# Nanobody replacements against a Roseobacteraceae DUF2218 protein

The target was a DUF2218 domain-containing protein from Roseobacteraceae.

Target sequence: MQLHSTFSTQRGGRYLSALCHHFGRKVEAWCDADTGWVTFPFGRCDLKQDVSGLRLVISATSQADLDRVVQVVTSHLERFAFLEHPELEWNHPAETSPSAMSEPTPHH

Starting nanobody, numbered sequentially along the chain: QVKLQESGGGLVQPGGSLRLSCASSVPISSFFEIGWYRQAPGKQRELVAGIVDNEIIVYADSVKGRFTISRDDAKNTVFLQMNSLTTEDTAVYYCNALEADYETEENYWGQGTQVTVSS

Co-folded model of the target and the binder:
């Protein structure tokens, strides 16, 4: 199960680094200048930044855990970006139509 | 148990300076956020300055350029240097610290210190 969010900002690299370093004190996390990830006991957050902003992808195996990742990541990003007043919307990866969707090739 | 103790408030003339201190019973680095809020009579409490994740410094627009937040980790103390004070800076100033991670969120407040800017 996944949700996506994008935060438009000129400070995407700063927030990427802040999130990864902050959570990395207690859980496995990693980042470079443009990408990063955090692995919680209940899910995962992948991050990417560019000139337009910060993209977040969260994943978990249950709705309850997905909601927990949303809560933790959103609350911390809101604090890091306090003066920009972020308004995160979490969306599914794509609008789904059974007749319009191609089956992806499985990966292991 | 986390305790925050403010000091350094008082009466000062417009244009003057004060330095507030917030002593913490635990290391400053253990907080996700630490900083200063203020509340004037009849107004809502507002952020003045803060340090987020030991690295990111934020200021309210009304104090930017006049106030400076700093820290002394050896003394577990956060400071607010307030310069070019005006009567609109009159308020009770509170130290606030937030412990937050993926499991817990705990907010701590000091008792406050009065700052009065008056002719």
């Amino acid at each position: 199960m996944q949700l996506h969010s994008t935060f438009s900002t000129q400070r995407g690299g700063r927030y990427l680094s802040a999130l990864c370093h902050h959570f990395g004190r207690k859980v496995e996390a990693w980042c470079d200048a443009d990408t990063g990830w955090v692995t919680f006991p209940f899910g995962r957050c992948d991050l990417k930044q560019d000139v337009s902003g910060l993209r977040l992808v969260i994943s978990a195996t249950s709705q309850a855990d997905l909601d927990r990742v949303v809560q933790v990541v959103t609350s911390h990003l809101e604090r890091f970006a306090f003066l920009e007043h972020p308004e995160l919307e979490w969306n599914h990866p794509a609008e789904t139509s059974p007749s319009a969707m191609s089956e992806p090739t499985p990966h292991h | 148990q986390v305790k925050l103790q403010e000091s350094g408030g008082g009466l000062v003339q417009p244009g003057g300076s004060l330095r507030l201190s917030c002593a913490s019973s635990v290391p400053i680095s253990s907080f996700f956020e630490i900083g200063w809020y203020r509340q004037a009579p009849g107004k809502q409490r507002e952020l003045v300055a803060g340090i987020v994740d030991n690295e990111i410094i934020v200021y309210a627009d009304s104090v930017k350029g006049r106030f400076t937040i700093s820290r002394d980790d050896a003394k577990n103390t956060v400071f607010l240097q307030m310069n070019s004070l005006t009567t609109e800076d009159t308020a009770v100033y509170y130290c606030n610290a937030l412990e937050a991670d993926y499991e817990t969120e705990e907010n701590y407040w000091g008792q406050g210190t009065q700052v009065t800017v008056s002719s």

All structures and effects on binding described here were computed, and none was measured.

## The CDR3 tyrosine and the CDR2 flank

Trial 1 made the replacement Y102→D in the binder's CDR3, and predicted affinity fell. The tyrosine had lain against target K26, V27, F40, P41 and F42, a mostly nonpolar patch, whereas the aspartate variant could not be placed reliably. A short, charged side chain was probably a poor substitute for a ring there. The starting sequence remained the working design.

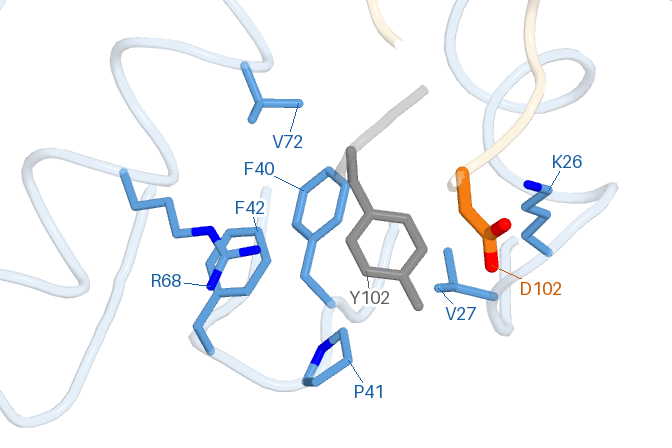
Y102→D laid onto the earlier pose, with the old side chain in gray, the new one in orange and target residues, including K26, V27, F40 and F42, in blue. Only one of the repeated predictions is pictured each time, with dashes for its possible hydrogen bonds; the text follows the consensus of the predictions, so the two can differ.

Trial 2 introduced I56→F/V58→I in CDR2, and predicted affinity rose. Binder I56 had touched only target F80, but the phenylalanine also reached R14 and A18. At position 58, isoleucine kept the contact with target L83 and added F82, while nearby binder E55 gained a salt bridge to target R14. The larger side chains seemed to cover more of the helical surface, although this trial could not divide the credit. Both were carried into the working design.

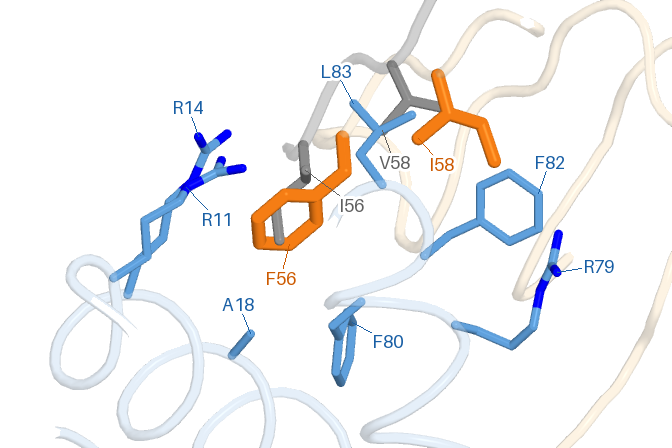
I56→F/V58→I beside target R14, A18, F80, F82 and L83.

Trial 3 combined V52→P/F56→Y, also in CDR2. Predicted affinity fell sharply. Binder V52 had rested on target R79 and F80, and F56 on R14, A18 and F80, but no dependable complex emerged for the variant. Proline removes a backbone NH and restricts the chain, so it may have distorted CDR2, though the pair alone could not establish that.

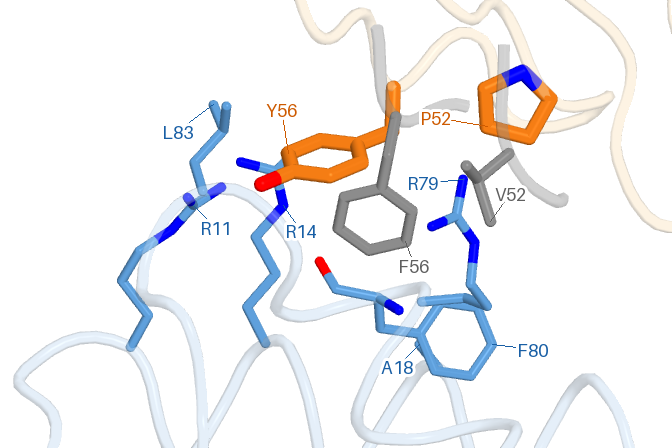
V52→P/F56→Y laid onto the earlier pose, with target R14, A18, R79 and F80.

## Around target H22, R79 and F80

With F32→L in CDR1, trial 4 brought a large fall in predicted affinity. The binder's phenylalanine had sat among target H22, H76, R79 and F80, bridging two helical segments. Leucine left the binding mode uncertain. Hydrophobicity alone was apparently insufficient, and a flat ring probably fitted better among the target's rings and guanidinium group.

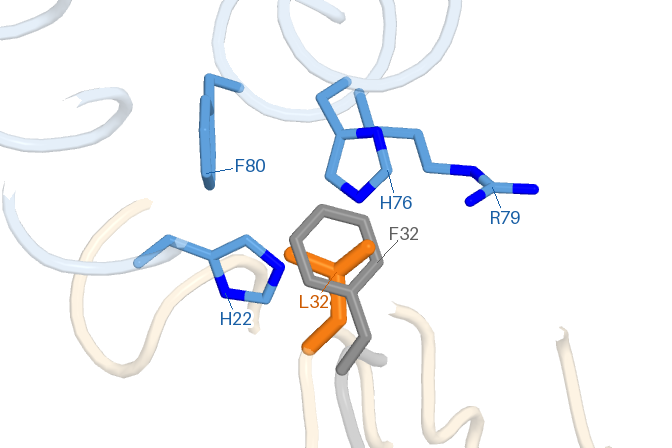
F32→L among target H22, H76, R79 and F80.

Trial 5 tested D53→R/F56→V in CDR2, and predicted affinity fell steeply. Binder D53 had formed a salt bridge with target R25, hydrogen-bonded to H22 and touched F80. Arginine kept the H22 and F80 contacts but put a positive charge beside R25. Valine at 56 retained only target F80, and binder Y102 lost a contact it made with target F23 in the working design. Charge repulsion and reduced packing could both have contributed.

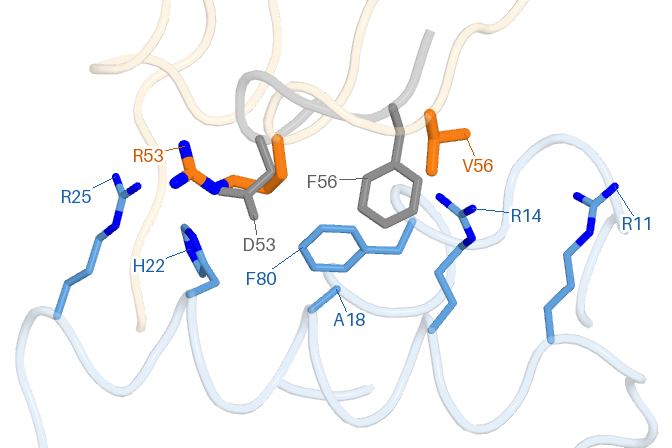
D53→R/F56→V with target R14, A18, H22, R25 and F80.

In trial 6, the CDR2 pair F56→V/I58→E lowered predicted affinity greatly. Binder F56 had covered target R14, A18 and F80, with I58 against F82 and L83, and the variant had no trustworthy placement. Shrinking one side chain while setting a carboxylate beside nonpolar residues plausibly undermined this flank, but the two effects were not separated.

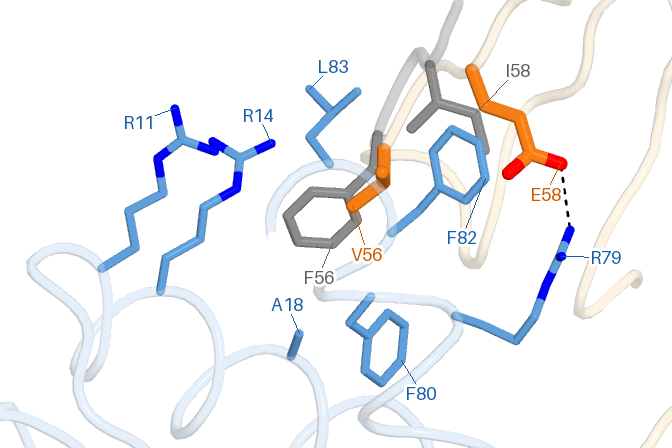
F56→V/I58→E near target R14, A18, F80, F82 and L83.

Trial 7 paired replacements in CDR1 and CDR3, E33→R/Y102→G, and predicted affinity fell far below that of the working design. Binder E33 had made a salt bridge with target R79, and Y102 had covered the patch around target F23, V27 and F40. The variant's contacts could not be assigned with confidence. Either the charge reversal facing R79 or the removal of the tyrosine side chain might have been enough to cause the fall.

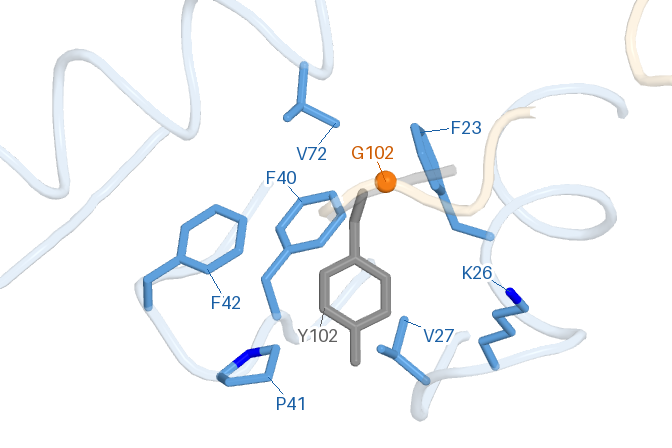
Y102→G laid onto the earlier pose, with target F23, K26, V27, F40, P41 and F42.

## CDR2 and CDR3 around target R25 and K26

Trial 8 changed only the CDR3 tyrosine, Y102→V. Predicted affinity fell heavily. The ring had touched target F23, K26, V27, F40, P41 and F42, and with valine no convincing arrangement was found. Although nonpolar, valine was probably too short to span so broad a patch.

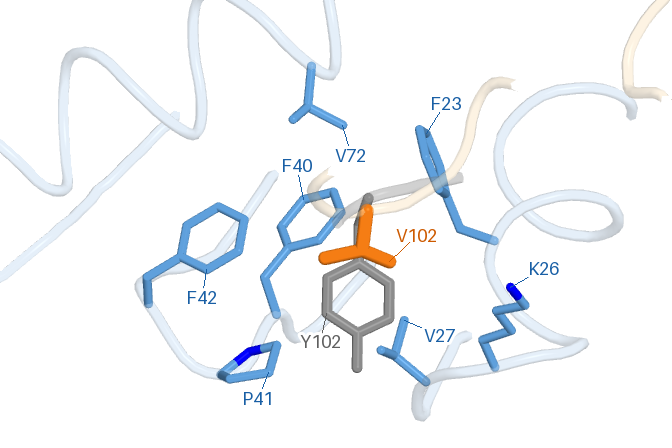
Y102→V facing target F23, K26, V27, F40, P41 and F42.

After V52→N in trial 9, predicted affinity fell. The asparagine still touched target F80 but lost the valine's contact with R79, and its CDR2 neighbours readjusted. Binder D53 traded packing against target F80 for H22 and R25, and binder N54 gained a hydrogen bond to the backbone of target A18. Meanwhile the binder's E55 lost its bridge to target R14, and its Y102 lost target F23. A polar amide seemed less suited than valine to lying against F80, and the new contacts did not compensate.

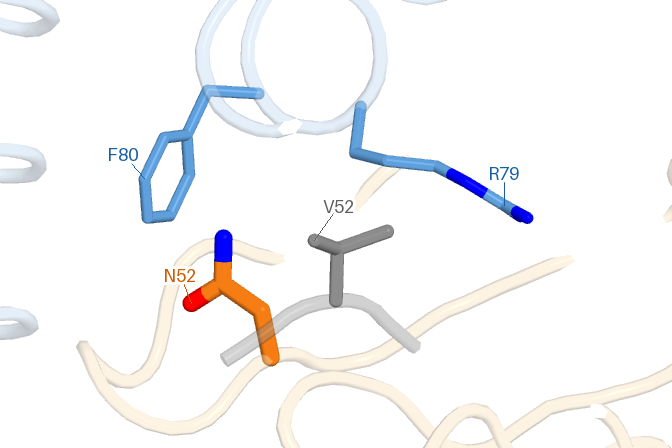
V52→N next to target R79 and F80.

Trial 10 lengthened a CDR3 acid by one methylene, D101→E, and predicted affinity dropped. Aspartate had both packed against target K26 and formed a salt bridge with it. Glutamate kept only the packing, and binder Y102 again lost target F23. Since the charge was unchanged, the placement of the carboxylate was the likely issue.

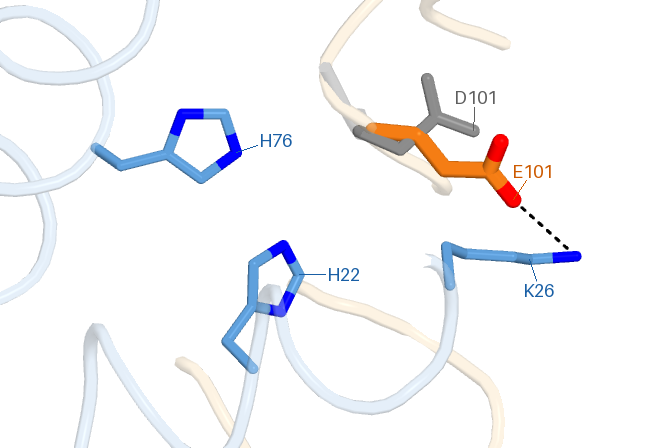
D101→E with target H22, K26 and H76.

Trial 11 brought together F32→G/D101→S, and the fall in predicted affinity was large. The replacements removed the binder's ring from among target H22, H76, R79 and F80, along with the charge that had paired with target K26. No reliable complex was obtained. This agreed with the single replacements at both positions, without showing how much each cost here.

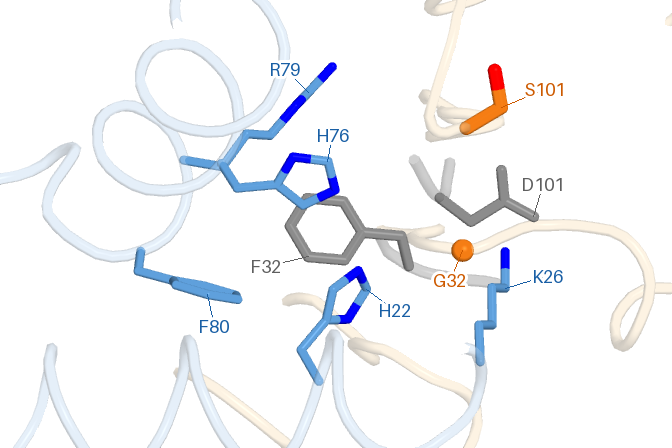
F32→G/D101→S with target H22, K26, H76, R79 and F80.

In trial 12, D53→M in CDR2 sent predicted affinity down sharply. Methionine packed against target A18, H22 and F80, but gave up the aspartate's hydrogen bond to H22 and salt bridge to R25. Binder framework residue L47 also lost target F82, and binder Y102 lost target F23. Extra nonpolar contact apparently could not replace the carboxylate's polar interactions, even without the repulsion seen with arginine.

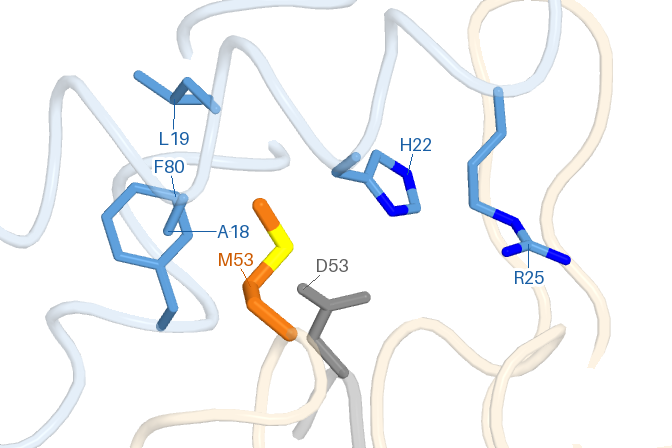
D53→M beside target A18, L19, H22, R25 and F80.

## The patches at target A18 and F40

Trial 13 tried F56→Y alone, and predicted affinity was essentially unchanged. Tyrosine kept target A18 and F80 but lost the packing against R14, and binder E55 lost its salt bridge to that arginine. The R14 contacts therefore looked dispensable as long as a ring remained. The result also pointed to proline as the likelier cause of the fall in trial 3. The working design kept F56.

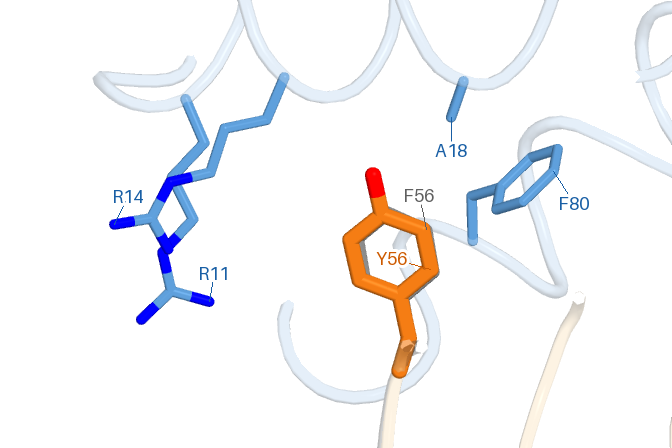
F56→Y with target R11, R14, A18 and F80.

Trial 14 made Y102→I in CDR3, and predicted affinity fell a long way. Isoleucine retained target F23, V27, F40, P41 and F42, losing only K26. Elsewhere, binder Y37 gained a hydrogen bond to target R79 and binder D53 gained packing against target H22, while the bridge from binder E55 to target R14 disappeared. These modest changes did not readily explain so large a fall. A branched side chain may have touched the same residues without fitting them as closely as the ring.

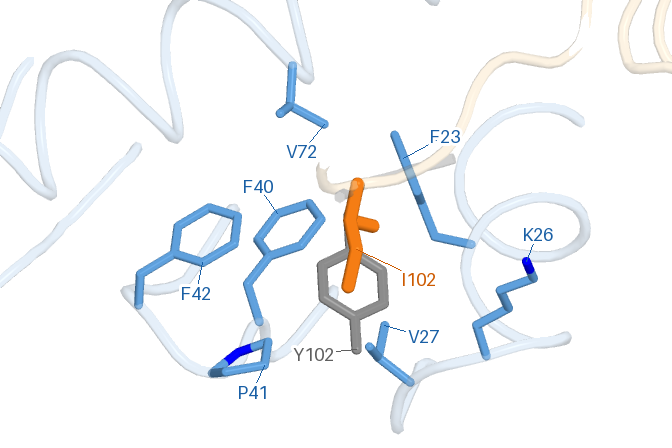
Y102→I against target F23, K26, V27, F40, P41 and F42.

Trial 15 restored a starting residue in CDR2 with F56→I. Predicted affinity fell. Isoleucine touched target F80 but neither R14 nor A18, and binder E55 lost its salt bridge. Because tyrosine had given up the R14 contacts at no clear cost, a ring reaching A18 was the more plausible advantage. With I58 still present, this trial isolated a contribution from F56.

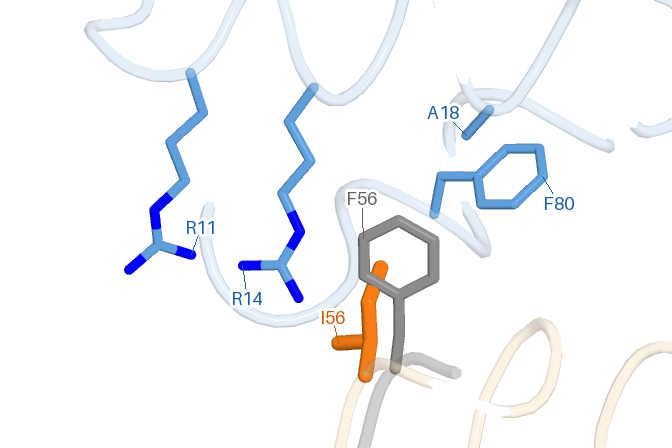
F56→I with target R11, R14, A18 and F80.

## CDR3 from target H76 to F42

Trial 16 added a hydroxyl in CDR3 through A100→S, and predicted affinity rose sharply. In the working design, the alanine had only grazed target H22 and H76. Serine hydrogen-bonded to H76, and its backbone made a hydrogen bond to H22, as the alanine's had in the starting complex. The small polar group probably satisfied the histidine without crowding it and helped seat the loop. S100 joined the working design.

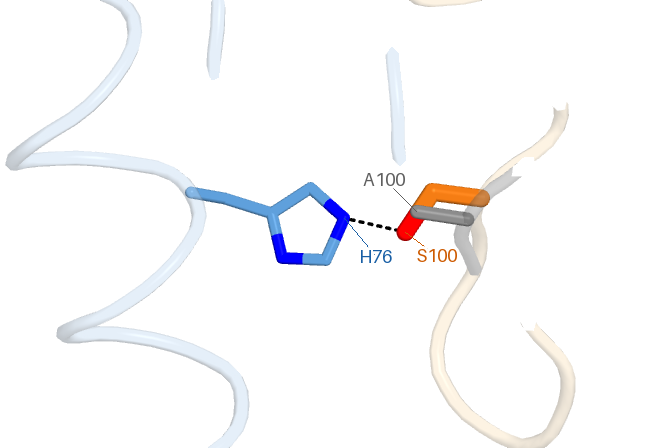
A100→S beside target H76.

On that background, trial 17 tested Y102→Q, and predicted affinity fell steeply. Glutamine reached target F23, V27, F40 and F42 but lost K26 and P41. A flexible amide presumably could not supply the tyrosine's broad, flat face. Every replacement tried here had removed the ring and lowered predicted affinity, though the contacts did not explain why aspartate, tested on the starting design, cost less.

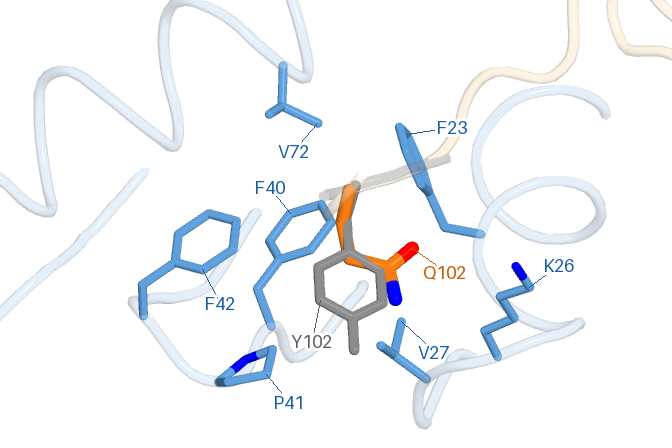
Y102→Q among target F23, K26, V27, F40, P41 and F42.

## The CDR2 rim

Trial 18 made N54→H/I57→L, and predicted affinity stayed about level. Before and after, binder position 54 only brushed target R25, and position 57 only brushed target L83. Both seemed too peripheral for these replacements to matter much, and neither replacement was carried forward.

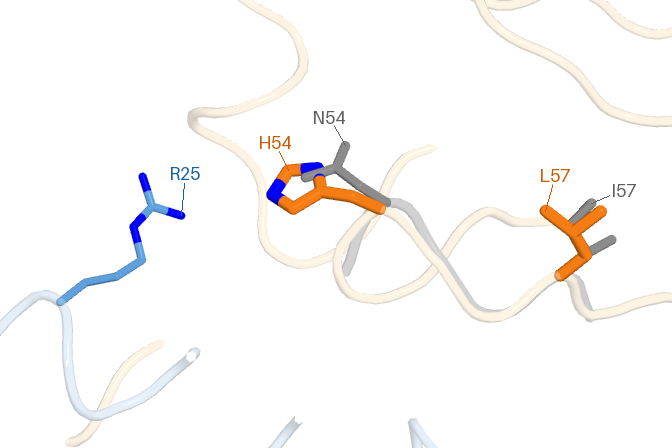
N54→H/I57→L with target R25.

In trial 19, I58→W lowered predicted affinity. Tryptophan lay against target F82 and L83, just as isoleucine had, so the contacts offered no clear explanation. The indole gained no new partner and may have been too bulky to sit comfortably. The working design kept I58.

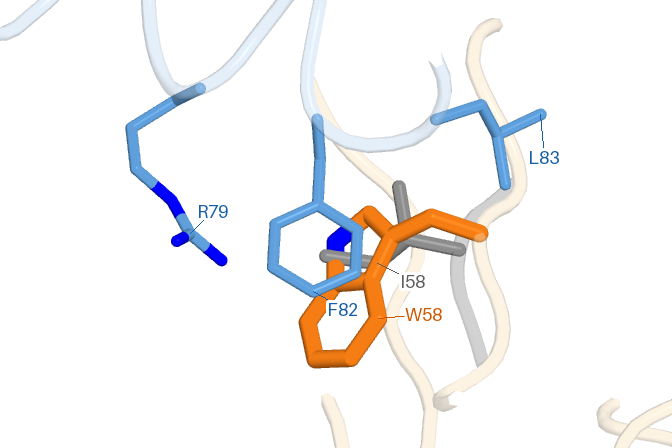
I58→W beside target R79, F82 and L83.

## The whole interface

The best design was the one from trial 16, carrying I56→F/V58→I/A100→S. Its predicted affinity was far above that of the starting nanobody, and its interface was modelled with confidence.

Final sequence: QVKLQESGGGLVQPGGSLRLSCASSVPISSFFEIGWYRQAPGKQRELVAGIVDNEFIIYADSVKGRFTISRDDAKNTVFLQMNSLTTEDTAVYYCNALESDYETEENYWGQGTQVTVSS

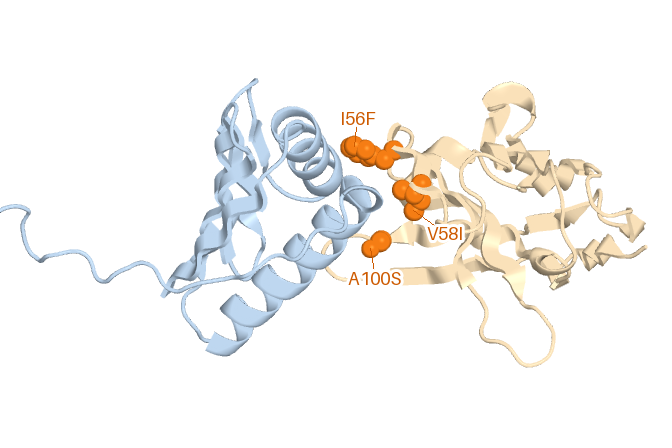
The final complex, with the target in pale blue, the binder in pale orange and the side chains from I56→F/V58→I/A100→S as orange spheres.

The predictions favored a binder with aromatic rings at three positions: F32 among target H22, H76, R79 and F80; Y102 across the patch from target F23 and K26 to F42; and phenylalanine or tyrosine at 56 over target A18 and F80. Moderate aliphatic side chains suited binder position 52, against target F80, and position 58, against target F82 and L83, although the benefit of I58 over valine was never tested alone.

Around that packing, they favored short, well-placed polar groups, with binder D53 facing target R25, D101 facing K26 and S100 bonding to H22 and H76. Binder E33 and Y37 met target R79, and binder L47 touched target F82, but their separate contributions were not established. The bridge from binder E55 to target R14 appeared optional, and binder positions 54 and 57 tolerated the pair of replacements tried.

The predictions argued against trading any of the three rings for a nonaromatic side chain, removing the acid at 53, lengthening the acid at 101, or placing asparagine at 52 or tryptophan at 58. On the weaker evidence of paired replacements, they also disfavored proline at 52, an acid at 58, and a positive charge at 33 or 53 facing the target's arginines.